# Design review of an antibody Fv against UPF0237 protein CME06_16130

The target is UPF0237 protein CME06_16130 from the FCB group of bacteria, or possibly one domain of it.

Target sequence: MSHRVIITALGRNAPGIASGVTGALADVGADILDMSQTLLGDFFTMIIVADLSTATIDFGMVQEHLADRGVELGVRIVAQHEDVFRYMHRI

Its site combines a largely acidic helical face with neighbouring strands and loops. The binder is an antibody Fv, numbered sequentially along each chain.

Starting design: VH: EVQLQESGPGLVQPSQSLSITCTVSGFPLSLDRIHWVRQSPGKGLEWLGVIDYQGDTYYNAAFISRLSISKDNSKSQVFFKMNSLQTNDTAIYFCVRISLSSGSNNYWGQGTLVTVSA VL: DVLMTQTPLSLPVSLGDQASISCRSSQTLENIFVDVQLEWYLQKPGQSPKLLIYKASTRFSGVPDRFSGSGSGTDFTLKISRVEAADLGVYYCFQFQYLPSTFGGGTKLEIK

Computed backbone of the complex, before any changes:
Amino acid sequence: MSHRVIITALGRNAPGIASGVTGALADVGADILDMSQTLLGDFFTMIIVADLSTATIDFGMVQEHLADRGVELGVRIVAQHEDVFRYMHRI
Amino acid sequence: EVQLQESGPGLVQPSQSLSITCTVSGFPLSLDRIHWVRQSPGKGLEWLGVIDYQGDTYYNAAFISRLSISKDNSKSQVFFKMNSLQTNDTAIYFCVRISLSSGSNNYWGQGTLVTVSA
Amino acid sequence: DVLMTQTPLSLPVSLGDQASISCRSSQTLENIFVDVQLEWYLQKPGQSPKLLIYKASTRFSGVPDRFSGSGSGTDFTLKISRVEAADLGVYYCFQFQYLPSTFGGGTKLEIK
Repeated sequence: MSHRVIITALGRNAPGIASGVTGALADVGADILDMSQTLLGDFFTMIIVADLSTATIDFGMVQEHLADRGVELGVRIVAQHEDVFRYMHRI
Repeated sequence: EVQLQESGPGLVQPSQSLSITCTVSGFPLSLDRIHWVRQSPGKGLEWLGVIDYQGDTYYNAAFISRLSISKDNSKSQVFFKMNSLQTNDTAIYFCVRISLSSGSNNYWGQGTLVTVSA
Repeated sequence: DVLMTQTPLSLPVSLGDQASISCRSSQTLENIFVDVQLEWYLQKPGQSPKLLIYKASTRFSGVPDRFSGSGSGTDFTLKISRVEAADLGVYYCFQFQYLPSTFGGGTKLEIK
């Protein structure tokens, strides 16, 4: 079964930041299904839908790698299972 | 669970090279960042360098001329080499996994004592 | 390089005293998008350093609440509200927000 995750990235815009975020997903074997990037003033924002079914490591390790890469880039990167968003909407 | 274990020579003569192997388990080394730290008597903790998940290195400037860090992801091993040892390089050498995003996942090896003496 | 200046170098106390240890960085460790990468460690003789506080103020699991970390920017403090014998040893602050990562010089907490 494929496992979809939502990745959000927020930081100050800088050269190479978008490639850094997408590269971190490639490191863990994630398949990018869709993404949207927006610049809001000096701020970089990105939302990515990815599939982790081909990843060779568990979700906790994926979250850690993405967050660590985010620290290096000066960007907050958060990954959550798509199901977390479905539960948040079911009230 | 993440574990790190250093393996080193114990005793080294002055002007010789030091080689230490860090064996990592419980996390893939290809996504890991391994730091090297030493502790000498009376001098406290000293950061020596890091090898990142891609194999790129950064060294403490005081050591850059004689320090080399490399790894073999397939063996889950990180290699520390320092040339031209002197008696003041006597220390306990640690390999350390440091999570940049969470301190709760920082793991230290037990350390290996290296004594430099004629 | 970020220099971490730790004071005092030696802190003699009586058991039950309050203790306070300062760590100052030569440049700001603030970033509005990522948490500060400033940690406090305790090292007892013959042991590896043990994490006490991460992200400047968050206690590591199992660390007693008599330990507290505070500070931001360039000034960080570790406090021990009532010193016990188990708290004796050498305390280090550590920043790994910038390369090279740097330790403070250490503070030996010892009996008067």

At the start, the heavy chain covers the helical face: heavy Arg33 forms salt bridges with target Asp68 and Glu72, and heavy Arg97 with target Glu64. The light chain reaches the strands, where light Phe33 lies against target Phe43 and light Asp35 pairs with target Arg76. Every structure and binding effect described here is computed, not measured. Each variant is built on the baseline, meaning the best design so far, and compared with it.

1. Light Phe33→Ile comes out about level in the prediction. The ring rests on target Leu10, Gly11, Arg12 and Phe43; isoleucine trades Leu10 and Arg12 for Val75 and Arg76 and keeps the backbone hydrogen bond to Arg76. The new packing may offset the old. The baseline keeps phenylalanine.

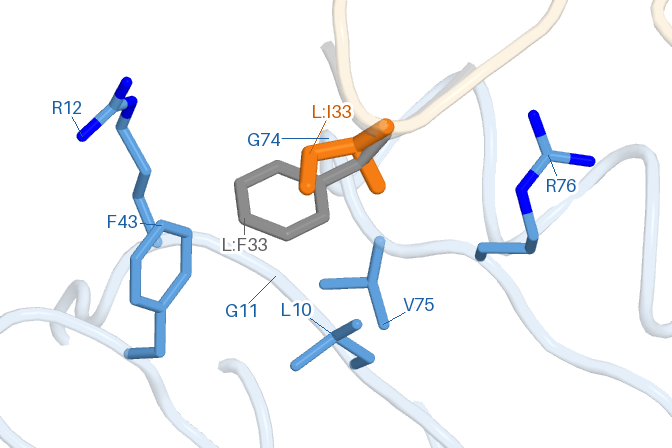
Light Phe33→Ile, with the old side chain in gray, the new one in orange and target residues, including Arg12, Phe43 and Arg76, in blue. In every panel, a dashed line is a polar contact in that particular model; a bond that most other predictions lack is treated as absent in the text.

2. Light Phe33→Gln also roughly ties with the baseline and is not kept. Glutamine touches only target Gly11 and Gly74, but the backbone bond to target Arg76 survives. Since both an aliphatic and a polar side chain serve, the aromatic ring appears dispensable.

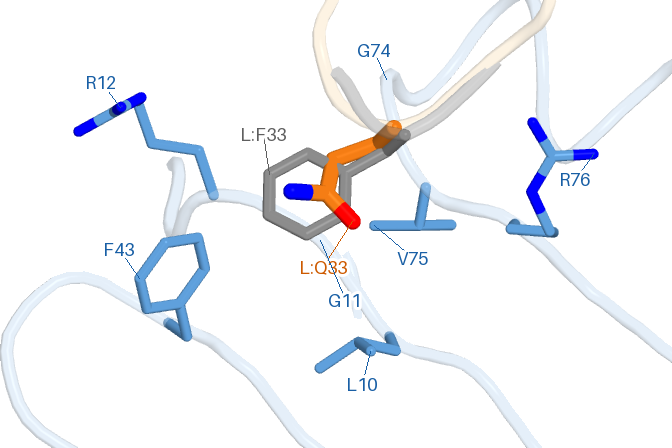
Light Phe33→Gln near target Gly11, Phe43, Gly74 and Arg76.

3. With heavy Leu100→Met, the prediction is essentially unchanged. Methionine retains leucine's backbone bond to target Asp68 and its packing against Asp68 and Val71, while losing touch with Glu72. One sizeable nonpolar side chain seems able to stand in for another here. Leucine stays.

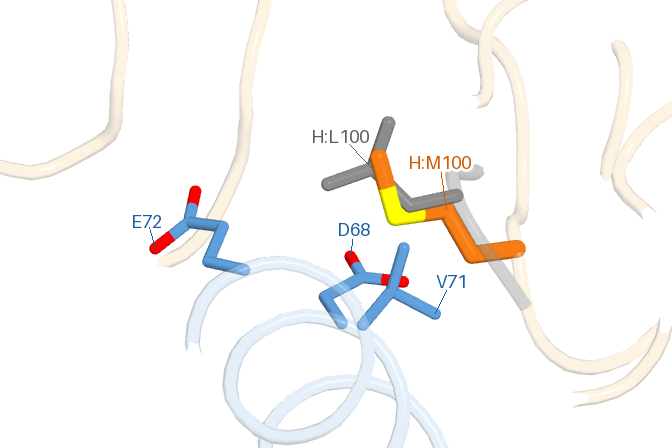
Heavy Leu100→Met beside target Asp68, Val71 and Glu72.

4. Heavy Ser102→Asn comes out ahead in the prediction and becomes the baseline. Neither residue holds a lasting contact with the target. Heavy Leu31 leaves target Val28, but it also does so in variants 1 and 3, so the contacts do not explain the gain. An effect on the shape of CDR-H3 is possible.

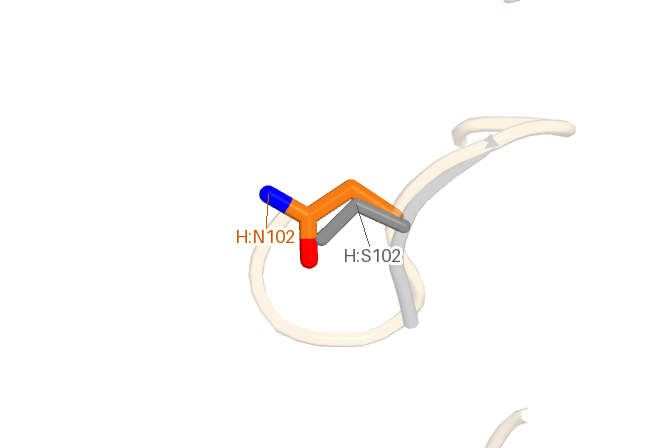
Heavy Ser102→Asn, with no target residue close enough to draw.

5. Heavy Asn105→Phe / light Val34→Asp falls behind in the prediction and is dropped. Phenylalanine lies against target Met61 and Glu64 but cannot make asparagine's hydrogen bond to Glu64. On the light chain, aspartate gives up valine's nonpolar contact with target Val71. Heavy Tyr53 also parts from target Asp27. Either substitution could be responsible.

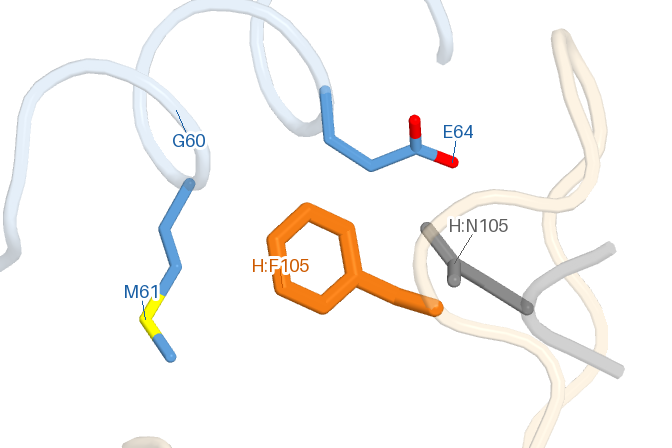
Heavy Asn105→Phe beside target Gly60, Met61 and Glu64.

6. Heavy Ser99→Ile comes out behind, so serine stays. Serine hydrogen-bonds to target Glu64 and Asp68, whereas isoleucine only grazes them, and heavy Ser101 loses a hydrogen bond to Asp68 as well. A small hydroxyl probably suits the space between these carboxylates better than a branched hydrocarbon does.

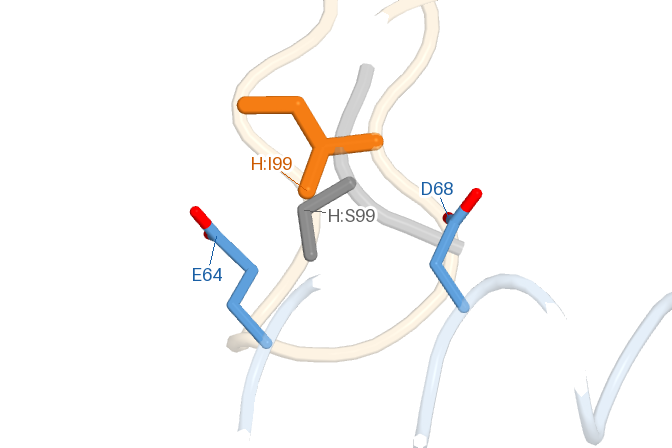
Heavy Ser99→Ile with target Glu64 and Asp68.

7. The prediction puts heavy Leu31→Ala / heavy Leu100→Gly behind, and neither is kept. Heavy Ala31 exchanges leucine's packing on target Asp27 and Ile57 for packing and a backbone bond at His65. Heavy Gly100 keeps the backbone bond to target Asp68 but has no side chain to cover Val71 and Glu72. The bridge from heavy Arg33 to target Asp68 also breaks, and heavy Tyr53 switches hydrogen-bond partners. Lost bulk may unsettle the surrounding polar network, though the two substitutions cannot be separated.

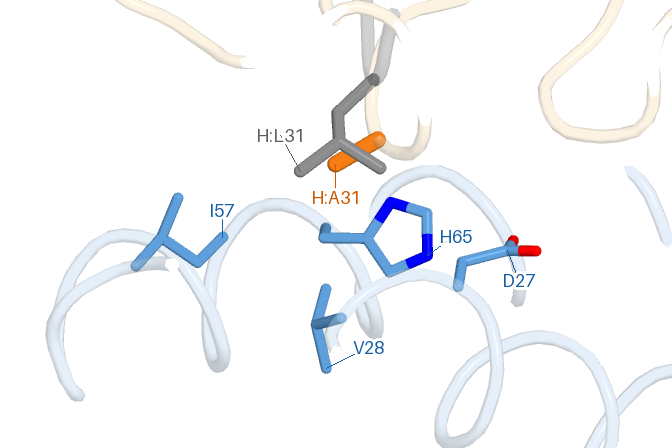
Heavy Leu31→Ala among target Asp27, Val28, Ile57 and His65.

8. Heavy Tyr53→Ile finishes about even, leaving the baseline as it is. Tyrosine hydrogen-bonds to target Asp27 and Arg69 and leans on His65; isoleucine merely brushes Asp27 and His65. Either those bonds contribute less than they appear to, or other changes compensate, such as heavy Phe27 meeting target Met61.

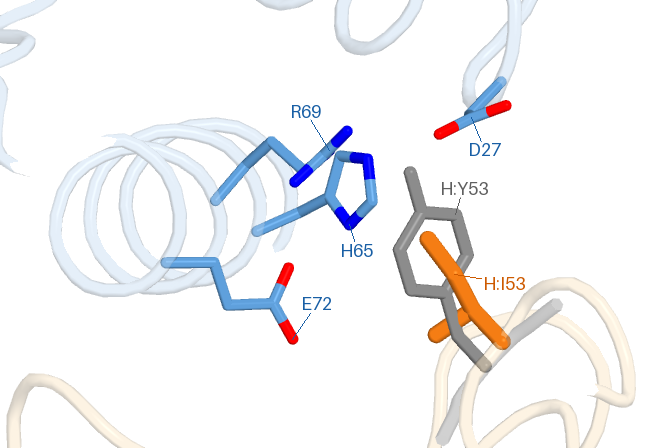
Heavy Tyr53→Ile near target Asp27, His65, Arg69 and Glu72.

9. Light Val34→Ile makes little difference to the prediction and is not adopted. The longer side chain keeps target Val71 and also reaches Gly74 and Val75, but covering more of this target loop brings no evident benefit.

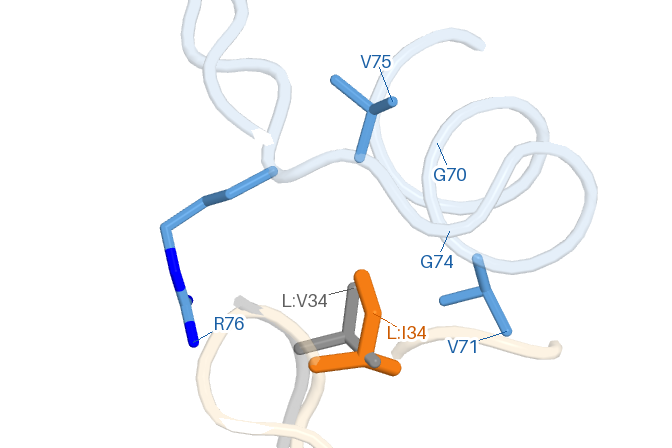
Light Val34→Ile beside target Val71, Gly74 and Val75.

10. Heavy Arg33→Gln / heavy Leu100→Ala comes out behind and is set aside. Glutamine offers a neutral hydrogen bond to target Glu72 in place of salt bridges to Asp68 and Glu72. Alanine still touches target Asp68 and Val71 but falls short of Glu72, and neighbouring heavy Ser101 loses its packing. Removing a positive charge from an acidic face is a plausible cause, as is shortening heavy position 100.

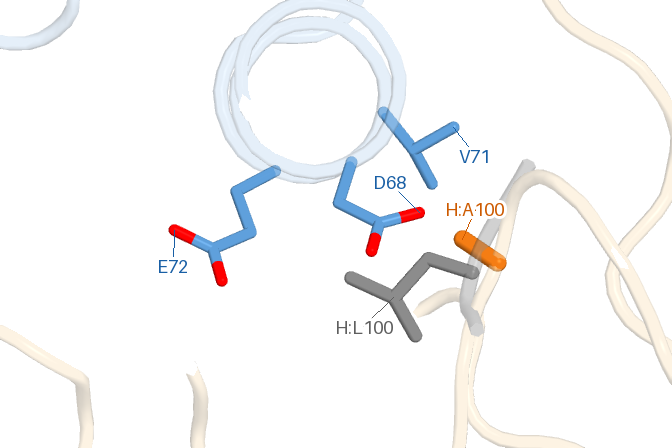
Heavy Leu100→Ala with target Asp68, Val71 and Glu72.

11. Heavy Arg33→Asp / heavy Tyr53→Leu lands far behind in the prediction and is discarded. The variant cannot be placed reliably on the target, so its contacts are unknown. Aspartate would be expected to repel the acids that arginine pairs with, and leucine lacks tyrosine's hydroxyl, but this explanation rests on chemistry alone.

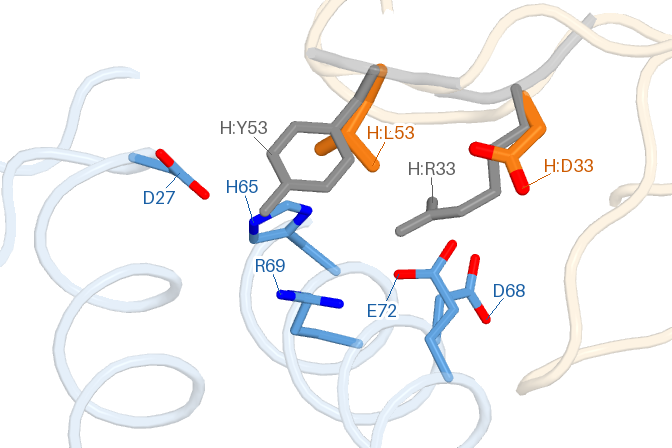
Heavy Arg33→Asp / heavy Tyr53→Leu laid onto the earlier design's pose, with target Asp27, His65, Asp68, Arg69 and Glu72.

12. Light Gln97→Leu moves ahead in the prediction and is carried forward. Glutamine has no persistent target contact, and leucine only skims target Val71. Elsewhere, heavy Leu31 gains target His65, and heavy Asp32 no longer sits close to the like-charged target Asp68. Both shifts also occur in variant 5, so the contacts explain little; a nonpolar neighbour may simply suit target Val71.

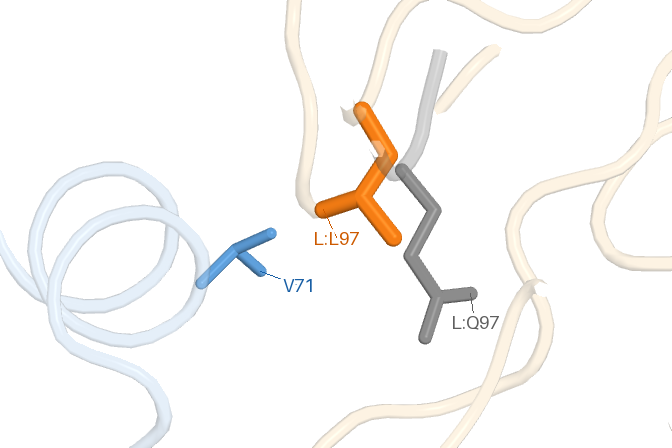
Light Gln97→Leu near target Val71.

13. Heavy Asp56→Ser / heavy Leu100→Lys comes out ahead, and both substitutions enter the baseline. Heavy position 56 has no stable target contact before or after. Lysine keeps the backbone bond to target Asp68 and lies along Asp68, Val71 and Glu72 without a salt bridge, while heavy Ser99 and Asn105 lose their hydrogen bonds to target Glu64. Both substitutions make the binder more positive, which may suit the acidic helix, but neither can be credited alone.

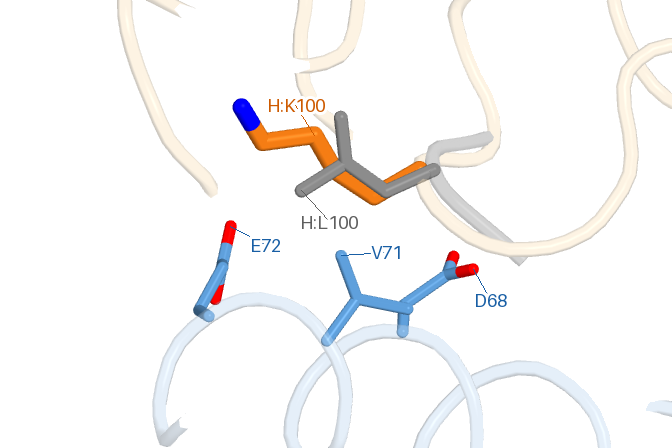
Heavy Leu100→Lys beside target Asp68, Val71 and Glu72.

14. Light Ile32→Glu / light Phe96→Asn ends up behind in the prediction, and the baseline stands. Glutamate forms a salt bridge with target Arg12, while the backbone bond to target Arg76 passes from light position 32 to light Phe33. Light position 96 makes no steady contact in either form, yet heavy Phe27, Pro28 and Leu31 each lose some packing, suggesting an indirect change in how the Fv sits.

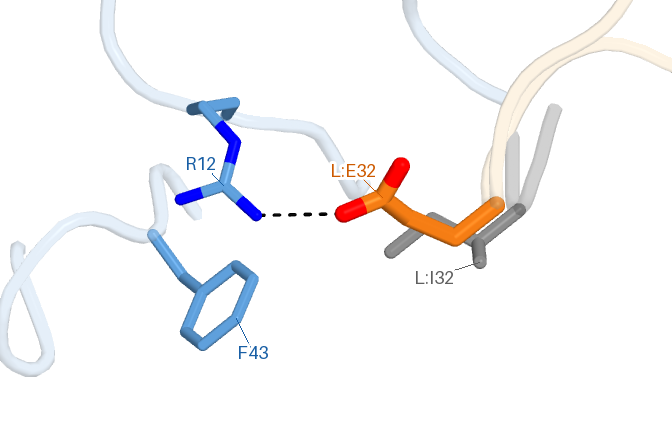
Light Ile32→Glu near target Arg12 and Phe43.

15. Light Tyr98→His comes out far behind and is not kept. Neither side chain engages the target steadily. Heavy Phe27 and Pro28 lose target Glu64 and Ile57 respectively, while heavy Ser99 and Asn105 regain their bonds to Glu64. These mixed shifts do not account for so large a drop; tyrosine may support the loops or the pairing of the two chains.

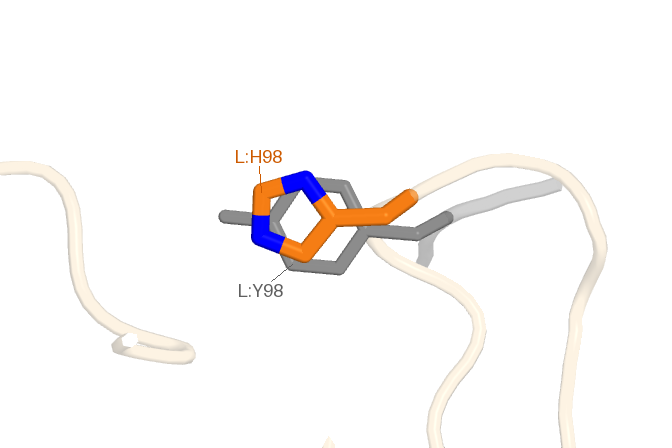
Light Tyr98→His, with no target residue near enough to be shown.

16. Light Ile32→Glu on its own is about level in the prediction, and isoleucine stays. A salt bridge to target Arg12 again replaces this position's backbone bond to target Arg76, apparently an even trade. That points to light Phe96→Asn, alone or in combination, as the liability in variant 14.

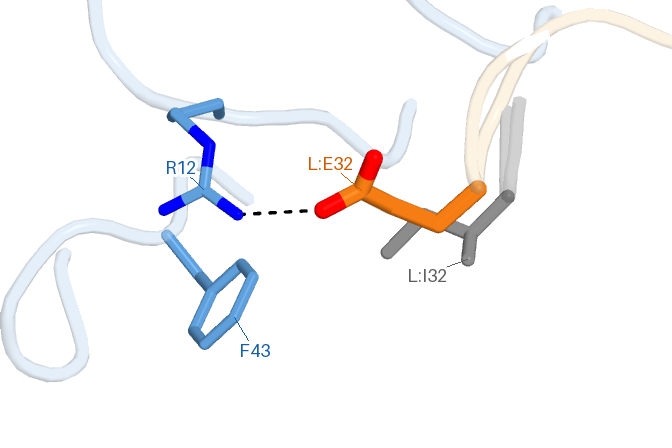
Light Ile32→Glu as a single substitution, with target Arg12 and Phe43.

17. Heavy Arg33→Asp / heavy Tyr53→His comes out behind in the prediction and is dropped. Histidine preserves the hydrogen bonds to target Asp27 and Arg69. Aspartate finds a salt bridge with Arg69, but forfeits those to target Asp68 and Glu72 and sits near the negative charge of Glu72. Charge reversal is the likelier cost, and histidine's retained bonds may explain why the loss is milder than in variant 11.

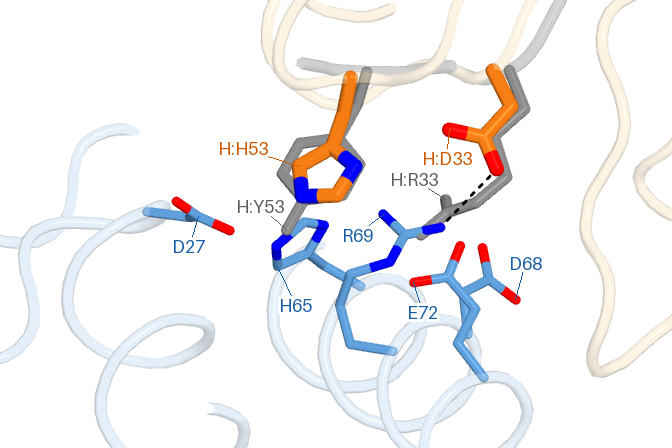
Heavy Arg33→Asp / heavy Tyr53→His among target Asp27, His65, Asp68, Arg69 and Glu72.

The best design overall is variant 13, which carries heavy Asp56→Ser / heavy Leu100→Lys / heavy Ser102→Asn / light Gln97→Leu. It comes out far ahead of the starting design in the prediction, and its interface is modelled with moderate confidence.

Final design: VH: EVQLQESGPGLVQPSQSLSITCTVSGFPLSLDRIHWVRQSPGKGLEWLGVIDYQGSTYYNAAFISRLSISKDNSKSQVFFKMNSLQTNDTAIYFCVRISKSNGSNNYWGQGTLVTVSA VL: DVLMTQTPLSLPVSLGDQASISCRSSQTLENIFVDVQLEWYLQKPGQSPKLLIYKASTRFSGVPDRFSGSGSGTDFTLKISRVEAADLGVYYCFQFLYLPSTFGGGTKLEIK

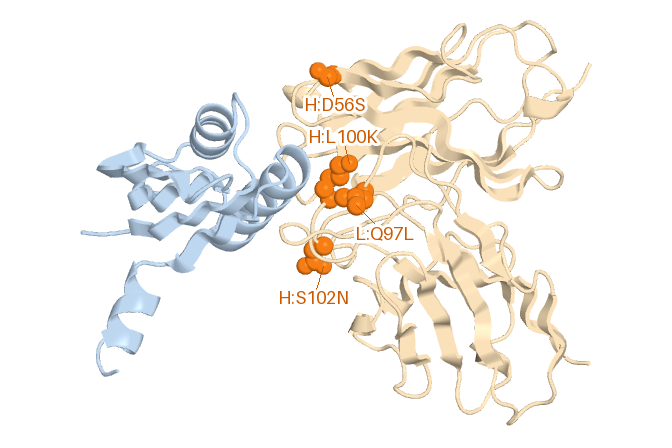
The whole final complex, with the target in pale blue, the binder in pale orange and side chains that differ from the start as orange spheres.

The predictions favor a binder that meets target Glu64, Asp68 and Glu72 with positive charges and hydrogen-bond donors: arginine at heavy 33 and a small hydroxyl at heavy 99, alongside the unvaried heavy Arg97 and Ser101. Every variant that replaces heavy Arg33 falls behind, although it is never changed alone. Heavy 100 does best with a long side chain across target Val71, with lysine favored in company with heavy Ser56. Heavy Asn102 and light Leu97 help despite little or no direct contact.

Toward the strands, the predictions are more tolerant, accepting glutamate at light 32, isoleucine or glutamine at light 33 and isoleucine at light 34, all without gain. They argue against an acid at heavy 33, a branched nonpolar residue at heavy 99, trimming heavy 31 and 100 together, and combining heavy Phe105 with light Asp34. They also favor keeping light Tyr98 and probably light Phe96, even though neither holds a steady contact with the target.